Recognition of a Cohnella flagellar protein by an antibody Fv

An arginine on a loop between helices distinguishes this site on the target, a flagellar protein from Cohnella. In the starting model, both chains of the antibody Fv meet around it. All structures and changes in binding described here are calculated, and none has been measured.

Target: MELNNCDRCGKLQLQKRGILCTDCQQLYFNESRVIKEYIKMNPRATMMDIVQHTGLSVKRIKEIII

Starting antibody: VH: QVQLVQSGAEVKKPGSSVKVSCKASGGTLRKSVISWVRQAPGQGLEWMGWIIFVLGVTNYAQKFQGRVIITADESSNTAYMELNSLKSEDTAVYYCAKAYFDEDSEYVTGAGKPFGIWGQGTMVTVSS VL: DIVLTQTPLSLPVSLGDQASISCRSSQSLLSSGGNNYLHWYLQKPGQSPKLLIYKASNRFSGVPDRFSGSGSGTDFTLKISRVEAEDLGVYFCSQDTSTSPATFGAGTKLELK

The predicted pose of the binder on its target:
């Protein structure tokens, strides 16, 4: 373990290289839950539907699903 | 390349249940959509539902709603399809299939996706 | 649900012939993004289906260039420029759109005369 930047926010902390910090891990879980609940009610959702509902960027949504 | 291997053939009585497994080798299913499709003897193909493996979120064809349960187990890299309250008309070969996703598709779910890789099929026979 | 009608249901050929299979959809498969969500599969005897063409005209990886797909909206065609013995089997079209869950055509059996 050494000082490395979070792959999402860039914050330095003692962690493995190429991973998310604790705060960004929690954000990832919350974002995944919101996306999951939306898709459950909207199984034919497009990328743009999810962007509009969640406010997340295409990049963030792809990181979770794709 | 990912390969999908399904559990063996089953003979079932009406009113019982069946659970078919679909295990992947050569890659993880984590970022995959898995569909289940069946084919009655001498008949065409019928879509049953999909699962987004990483999220565990499912969508079922209306015909099977309430009878089918599709699940995913990341630790074993395996998807499952359970069909309850079996009837003779459920006699079919059951396939799992991994969706192919290209960058130009509008959908991020199982919608709009072709079935790129198929398991070998599992014959389920329902007879009294 | 969207109904796909394939013609013919049986297509007898000699090896080396050109073959053409039609798939007609009860509703347009053209999305607002310009994609036609119509796919083609081949199922050889005793085997699972295999993807040939996705989104009307895109050849899937490993599919020979003698296979081509065309069409838009409601009318689609799969062509085989020179039929080989490995091409024999049942061809299915399928759709999956914003308004319908996945459905399949009844199949076209490509067989020797």

Numbering runs sequentially along each chain, and antibody residues are marked heavy or light. The arginine, target Arg44, forms a salt bridge with light Asp96 and touches heavy Tyr107 and Ala111. Heavy CDR3 follows the same target loop, heavy CDR2 lies against the helix bearing target Lys36 and Ile39, and heavy Lys31 reaches the target's C-terminus.

Mutant 1. Heavy R30H+F101Y replaces a CDR1 arginine that grazes target Tyr28 and a CDR3 phenylalanine resting on target Ile66. Predicted affinity is higher, and this becomes the current lead. Heavy Tyr101 keeps the Ile66 contact, while heavy His30 has no steady partner. Heavy Val54 gains target Ile65, and heavy Thr109 gains target Ala45. Closer packing elsewhere may explain the gain, though neither mutation can be credited alone.

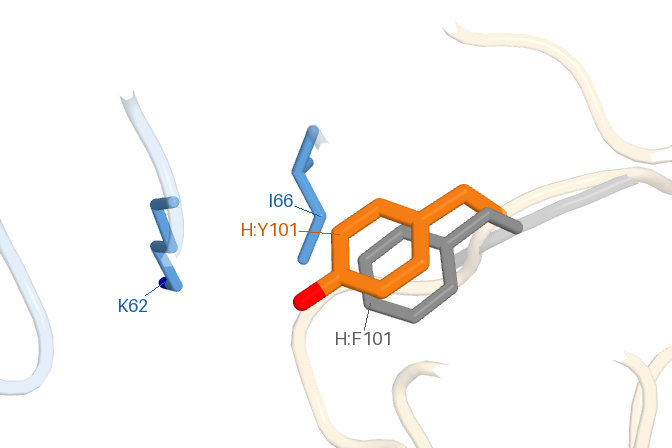
Heavy F101Y beside target Lys62 and Ile66, with the old side chain gray, the new one orange and target residues blue. Each close-up shows one of several predicted models, with close polar atoms joined by dashes; a bond that most other predictions lack is treated as absent in the text.

Mutant 2. Heavy W50I+I52F changes CDR2 residues lying against target Pro43 and Ile39, respectively. The pair is computed to be strongly unfavorable, and no reliable binding mode emerges. Both positions stay hydrophobic, so the placement of bulk probably matters here.

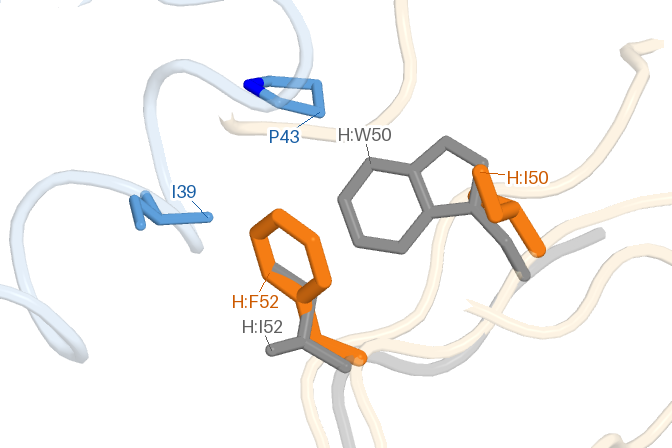
Heavy W50I+I52F with target Ile39 and Pro43.

Mutant 3. In heavy E106D + light T99P, the outgoing glutamate contacts target Thr46 and shares a backbone hydrogen bond with target Met47, while the light CDR3 threonine brushes target Arg44. The result is computed to be favorable, and both mutations join the current lead. Heavy Asp106 only skims its partners, light Pro99 makes no steady contact, and light Thr97 loses its bond to Arg44. Heavy Val108, however, gains a backbone hydrogen bond with target Ala45, suggesting that the loop settles into a better position.

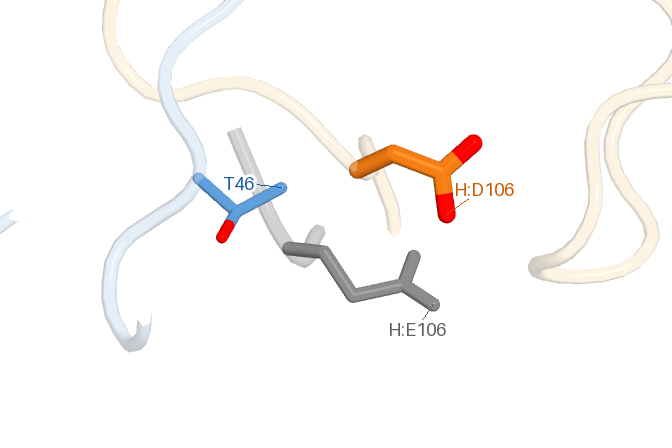
Heavy E106D with target Thr46.

Mutant 4. Heavy L55V+D106F alters that aspartate and a CDR2 leucine that contacts target Ser32, Lys36 and Ile65. Predicted affinity is much lower. Heavy Phe106 lies against target Thr46, but heavy Val55 scarcely reaches the leucine's partners, and heavy Ile52 loses target Ile39. Valine may be too short to span the two helices.

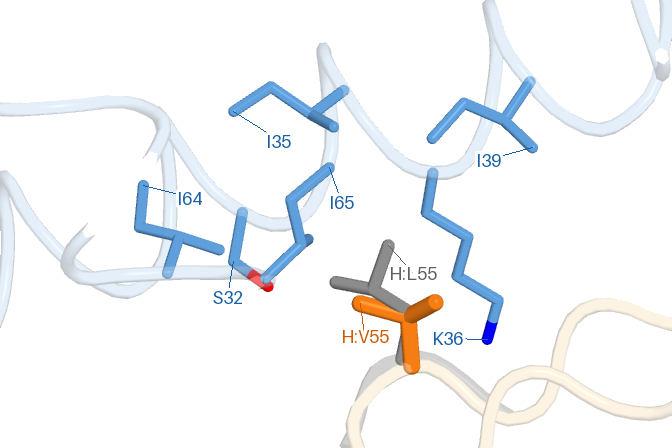
Heavy L55V with target Ser32, Lys36 and Ile65.

Mutant 5. Heavy K31R+Y107H exchanges a lysine hydrogen-bonded to the backbone of target Glu63 and Ile66, and a tyrosine lying against target Arg44. This is computed to be unfavorable. Heavy Arg31 bonds to target Glu63 and Ile64 instead, and heavy His107 retains Arg44. Although heavy Glu103 gains a salt bridge with target Lys62, other packing at target Lys36 and Ala45 is lost. The shifted bonding or the smaller ring could be responsible.

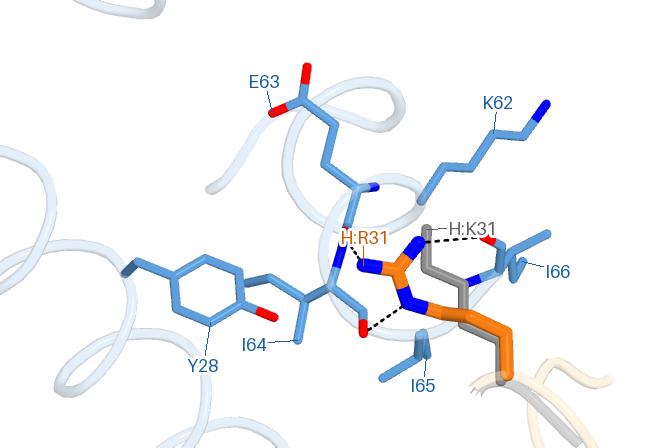
Heavy K31R with target Glu63, Ile64, Ile65 and Ile66.

Mutant 6. Heavy V57Y + light S98E replaces a valine set against target Lys36, Ile39 and Lys40, and a serine touching target Arg44. Predicted affinity is far lower, and the complex cannot be modelled with confidence. An acid near arginine looks attractive, but light Asp96 already supplies one, and tyrosine may crowd the helix.

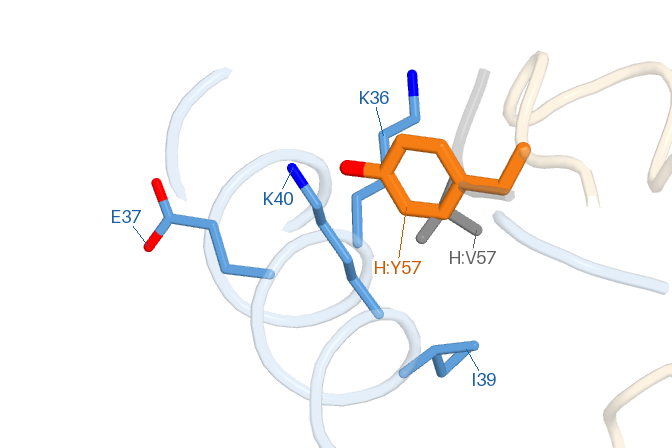
Heavy V57Y with target Lys36, Ile39 and Lys40.

Mutant 7. Heavy V108H + light T97A changes the valine contacting target Thr46, Met47 and Ile65, and a threonine grazing target Arg44. The combination is computed to be highly unfavorable. Heavy His108 keeps only Thr46 and loses the backbone bond to target Ala45, while heavy Tyr107 moves from Arg44 to target Met47 and Ile50. A polar ring seems to fit this largely hydrophobic patch poorly, displacing the loop.

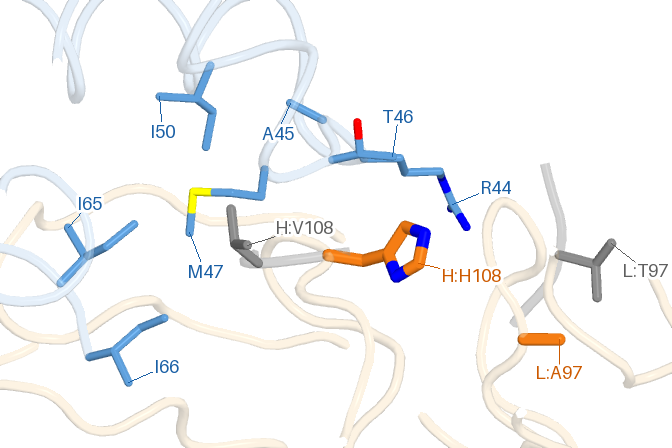
Heavy V108H + light T97A with target Arg44, Thr46, Met47 and Ile65.

Mutant 8. Heavy K31R+T109I alters the lysine at the target's C-terminus and a threonine that touches target Ile39, Pro43 and Ala45 and hydrogen-bonds to the Pro43 backbone. Predicted affinity is much lower, with no dependable structure to inspect. Isoleucine lacks the hydroxyl for that bond, a plausible cost on top of any from the arginine.

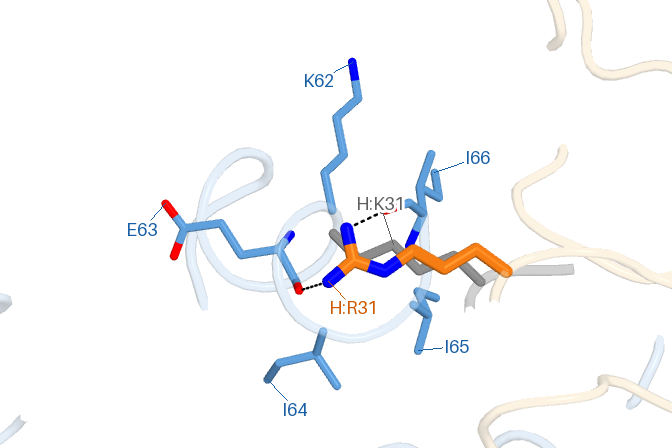
Heavy K31R with target residues Lys62 through Ile66.

Mutant 9. Heavy V54T+Y107H modifies the valine on target Ile65 and the tyrosine on target Arg44. The pair is computed to be very unfavorable. Heavy His107 still meets Arg44, but heavy Thr54 has no lasting contact, and heavy Leu55 loses target Ser32. Threonine resembles valine in shape, so its polarity may be the difficulty beside an isoleucine.

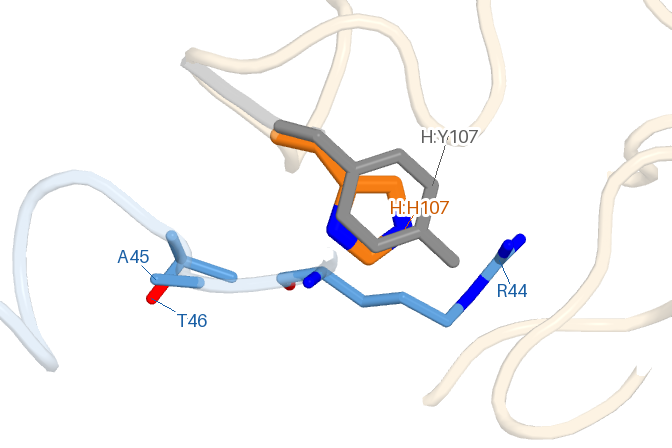
Heavy Y107H with target Arg44, Ala45 and Thr46.

Mutant 10. Heavy T109A+A111N replaces the threonine bonded to target Pro43 and an alanine against target Arg44. Predicted affinity is sharply lower. Heavy Asn111 preserves the arginine contact, whereas heavy Ala109 retains only target Ile39. Losing the threonine's hydrogen bond and loop packing is the likelier cause.

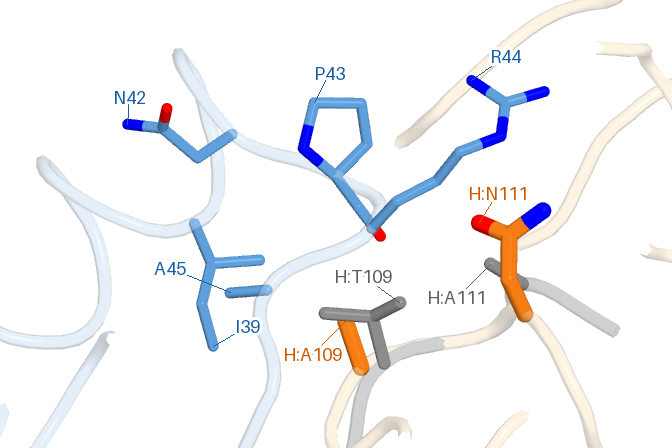
Heavy T109A+A111N with target Ile39, Pro43 and Arg44.

Mutant 11. Heavy G56D+V108T changes a CDR2 glycine skimming target Lys36 and the valine on target Thr46, Met47 and Ile65. This is computed to be strongly unfavorable. Heavy Asp56 forms no salt bridge, heavy Thr108 merely brushes the target loop, and heavy Tyr107 moves onto Met47 and Ile65. As with histidine, polarity at heavy position 108 appears to rearrange CDR3.

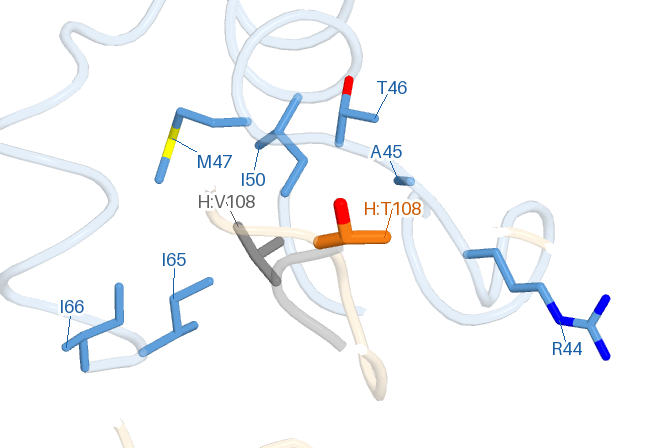
Heavy V108T with target Ala45, Thr46, Met47 and Ile65.

Mutant 12. Heavy A99K+Y107H involves a CDR3 alanine with no steady target contact and the tyrosine beside target Arg44. Predicted affinity is far lower. Heavy His107 adds a hydrogen bond to the Arg44 backbone, heavy Lys99 finds no target partner, and nearby packing shifts. The contacts explain little, though lysine might disturb the base of the loop.

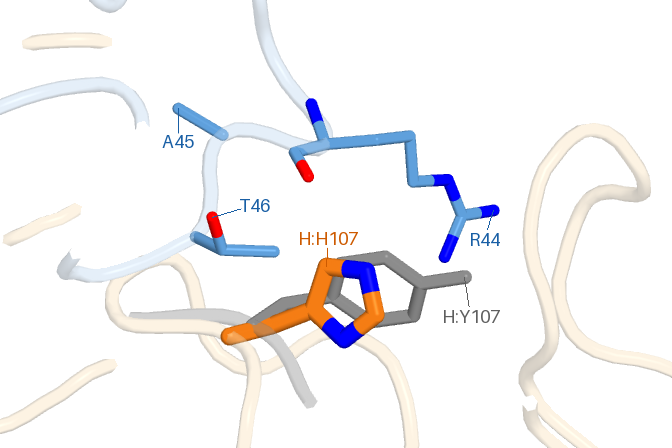
Heavy Y107H beside target Arg44, Ala45 and Thr46.

Mutant 13. Heavy V54I+G56T enlarges the valine on target Ile65 and the glycine near target Lys36. Together they are computed to be highly unfavorable. Heavy Thr56 hydrogen-bonds to Lys36, but heavy Ile54 only grazes target Tyr28 and Ile64, and heavy Lys31 also loses Ile65. The new bond apparently cannot repay the lost packing.

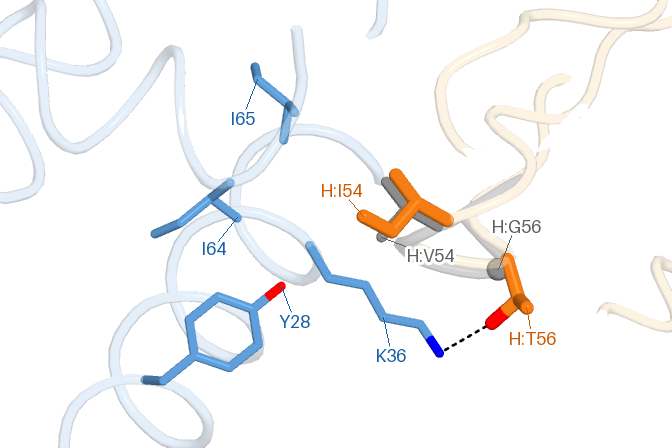
Heavy V54I+G56T with target Tyr28, Lys36, Ile64 and Ile65.

Mutant 14. Heavy L55Q+Y107F replaces the leucine spanning target Ser32, Lys36 and Ile65, and the tyrosine on target Arg44. Predicted affinity is much lower, and the antibody's placement is uncertain. An amide may suit the leucine's niche poorly, although loss of the tyrosine hydroxyl could contribute.

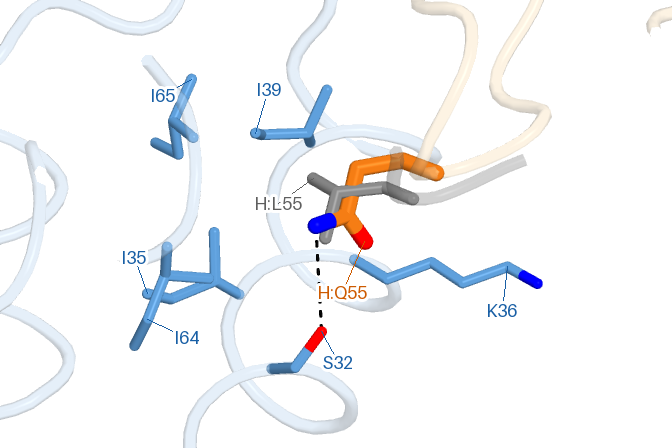
Heavy L55Q with target Ser32, Lys36 and Ile65.

Mutant 15. Heavy Y107H+T109G shrinks the tyrosine against target Arg44 and the threonine bonded to target Pro43. The change is computed to be very unfavorable. Both new residues make only glancing contact, even as heavy Asp106 gains a backbone bond with target Met47. Glycine probably removes an anchor and loosens the loop.

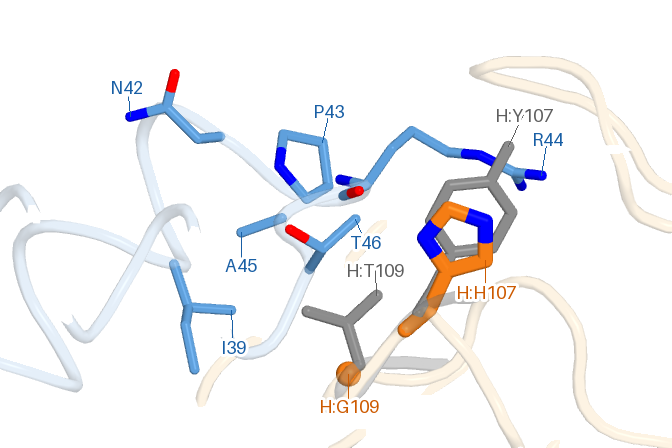
Heavy Y107H+T109G with target Ile39, Pro43, Arg44 and Ala45.

Mutant 16. Heavy V108L+T109I adds bulk to neighbors that hydrogen-bond to target Ala45 and Pro43, respectively. Predicted affinity is far lower, and no trustworthy complex results. Extra hydrocarbon may overfill the space while sacrificing the threonine's bond.

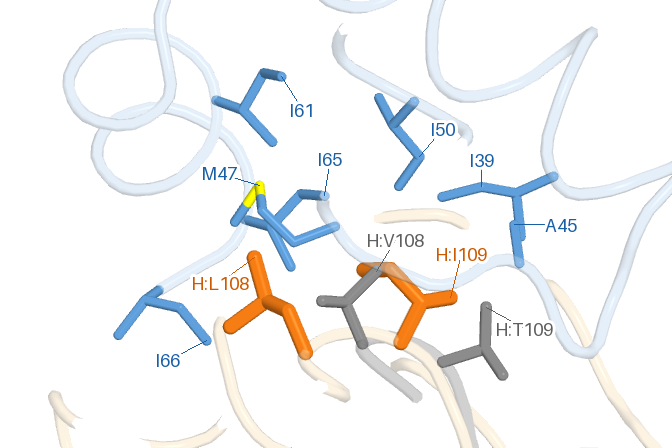
Heavy V108L+T109I with target Ile39, Ala45, Met47 and Ile65.

Mutant 17. Heavy G56R+D106N changes a glycine grazing target Lys36 and an aspartate grazing target Thr46 and Met47. Predicted affinity is essentially unchanged, so the current lead stands. Both new residues remain marginal contacts, and heavy Tyr107 gains Thr46. These peripheral positions seem to tolerate a change of charge, unless opposing effects cancel.

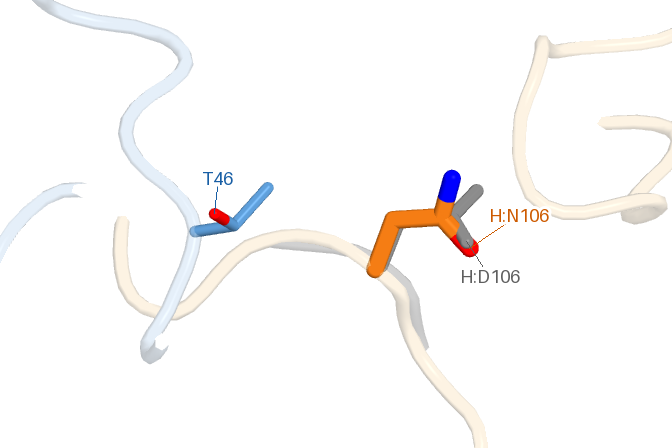
Heavy D106N with target Thr46.

The best design is mutant 3, which carries heavy R30H+F101Y+E106D and light T99P. Its predicted affinity is higher than the starting antibody's, and its interface is modelled with confidence.

Final antibody: VH: QVQLVQSGAEVKKPGSSVKVSCKASGGTLHKSVISWVRQAPGQGLEWMGWIIFVLGVTNYAQKFQGRVIITADESSNTAYMELNSLKSEDTAVYYCAKAYYDEDSDYVTGAGKPFGIWGQGTMVTVSS VL: DIVLTQTPLSLPVSLGDQASISCRSSQSLLSSGGNNYLHWYLQKPGQSPKLLIYKASNRFSGVPDRFSGSGSGTDFTLKISRVEAEDLGVYFCSQDTSPSPATFGAGTKLELK

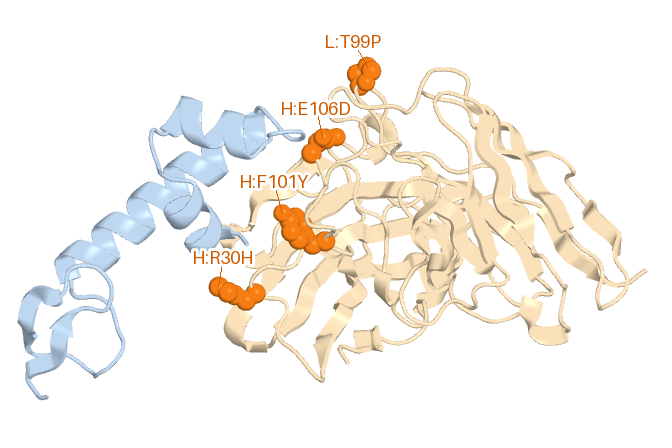
The final complex, with the target pale blue, the antibody pale orange and side chains that differ from the start as orange spheres.

The predictions favor closely fitted hydrophobic side chains around target Ile39, Pro43, Met47 and Ile65, supplied by heavy Trp50, Ile52, Val54, Leu55, Val57 and Val108. They also favor hydrogen bonds to the target backbone from heavy Lys31, the heavy Thr109 hydroxyl and the heavy Val108 main chain. In the preferred model, an aromatic ring at heavy position 101 covers target Ile66, while target Arg44 sits between heavy Tyr107 and the acidic light Asp96.

Because the mutations come in pairs, these individual preferences remain inferences. The predictions argue against resizing the hydrophobic residues, making them polar, removing the heavy Thr109 hydroxyl, or trading packing for a peripheral hydrogen bond. They leave most room for variation at lightly engaged positions, such as heavy 30, heavy 106 and light 99.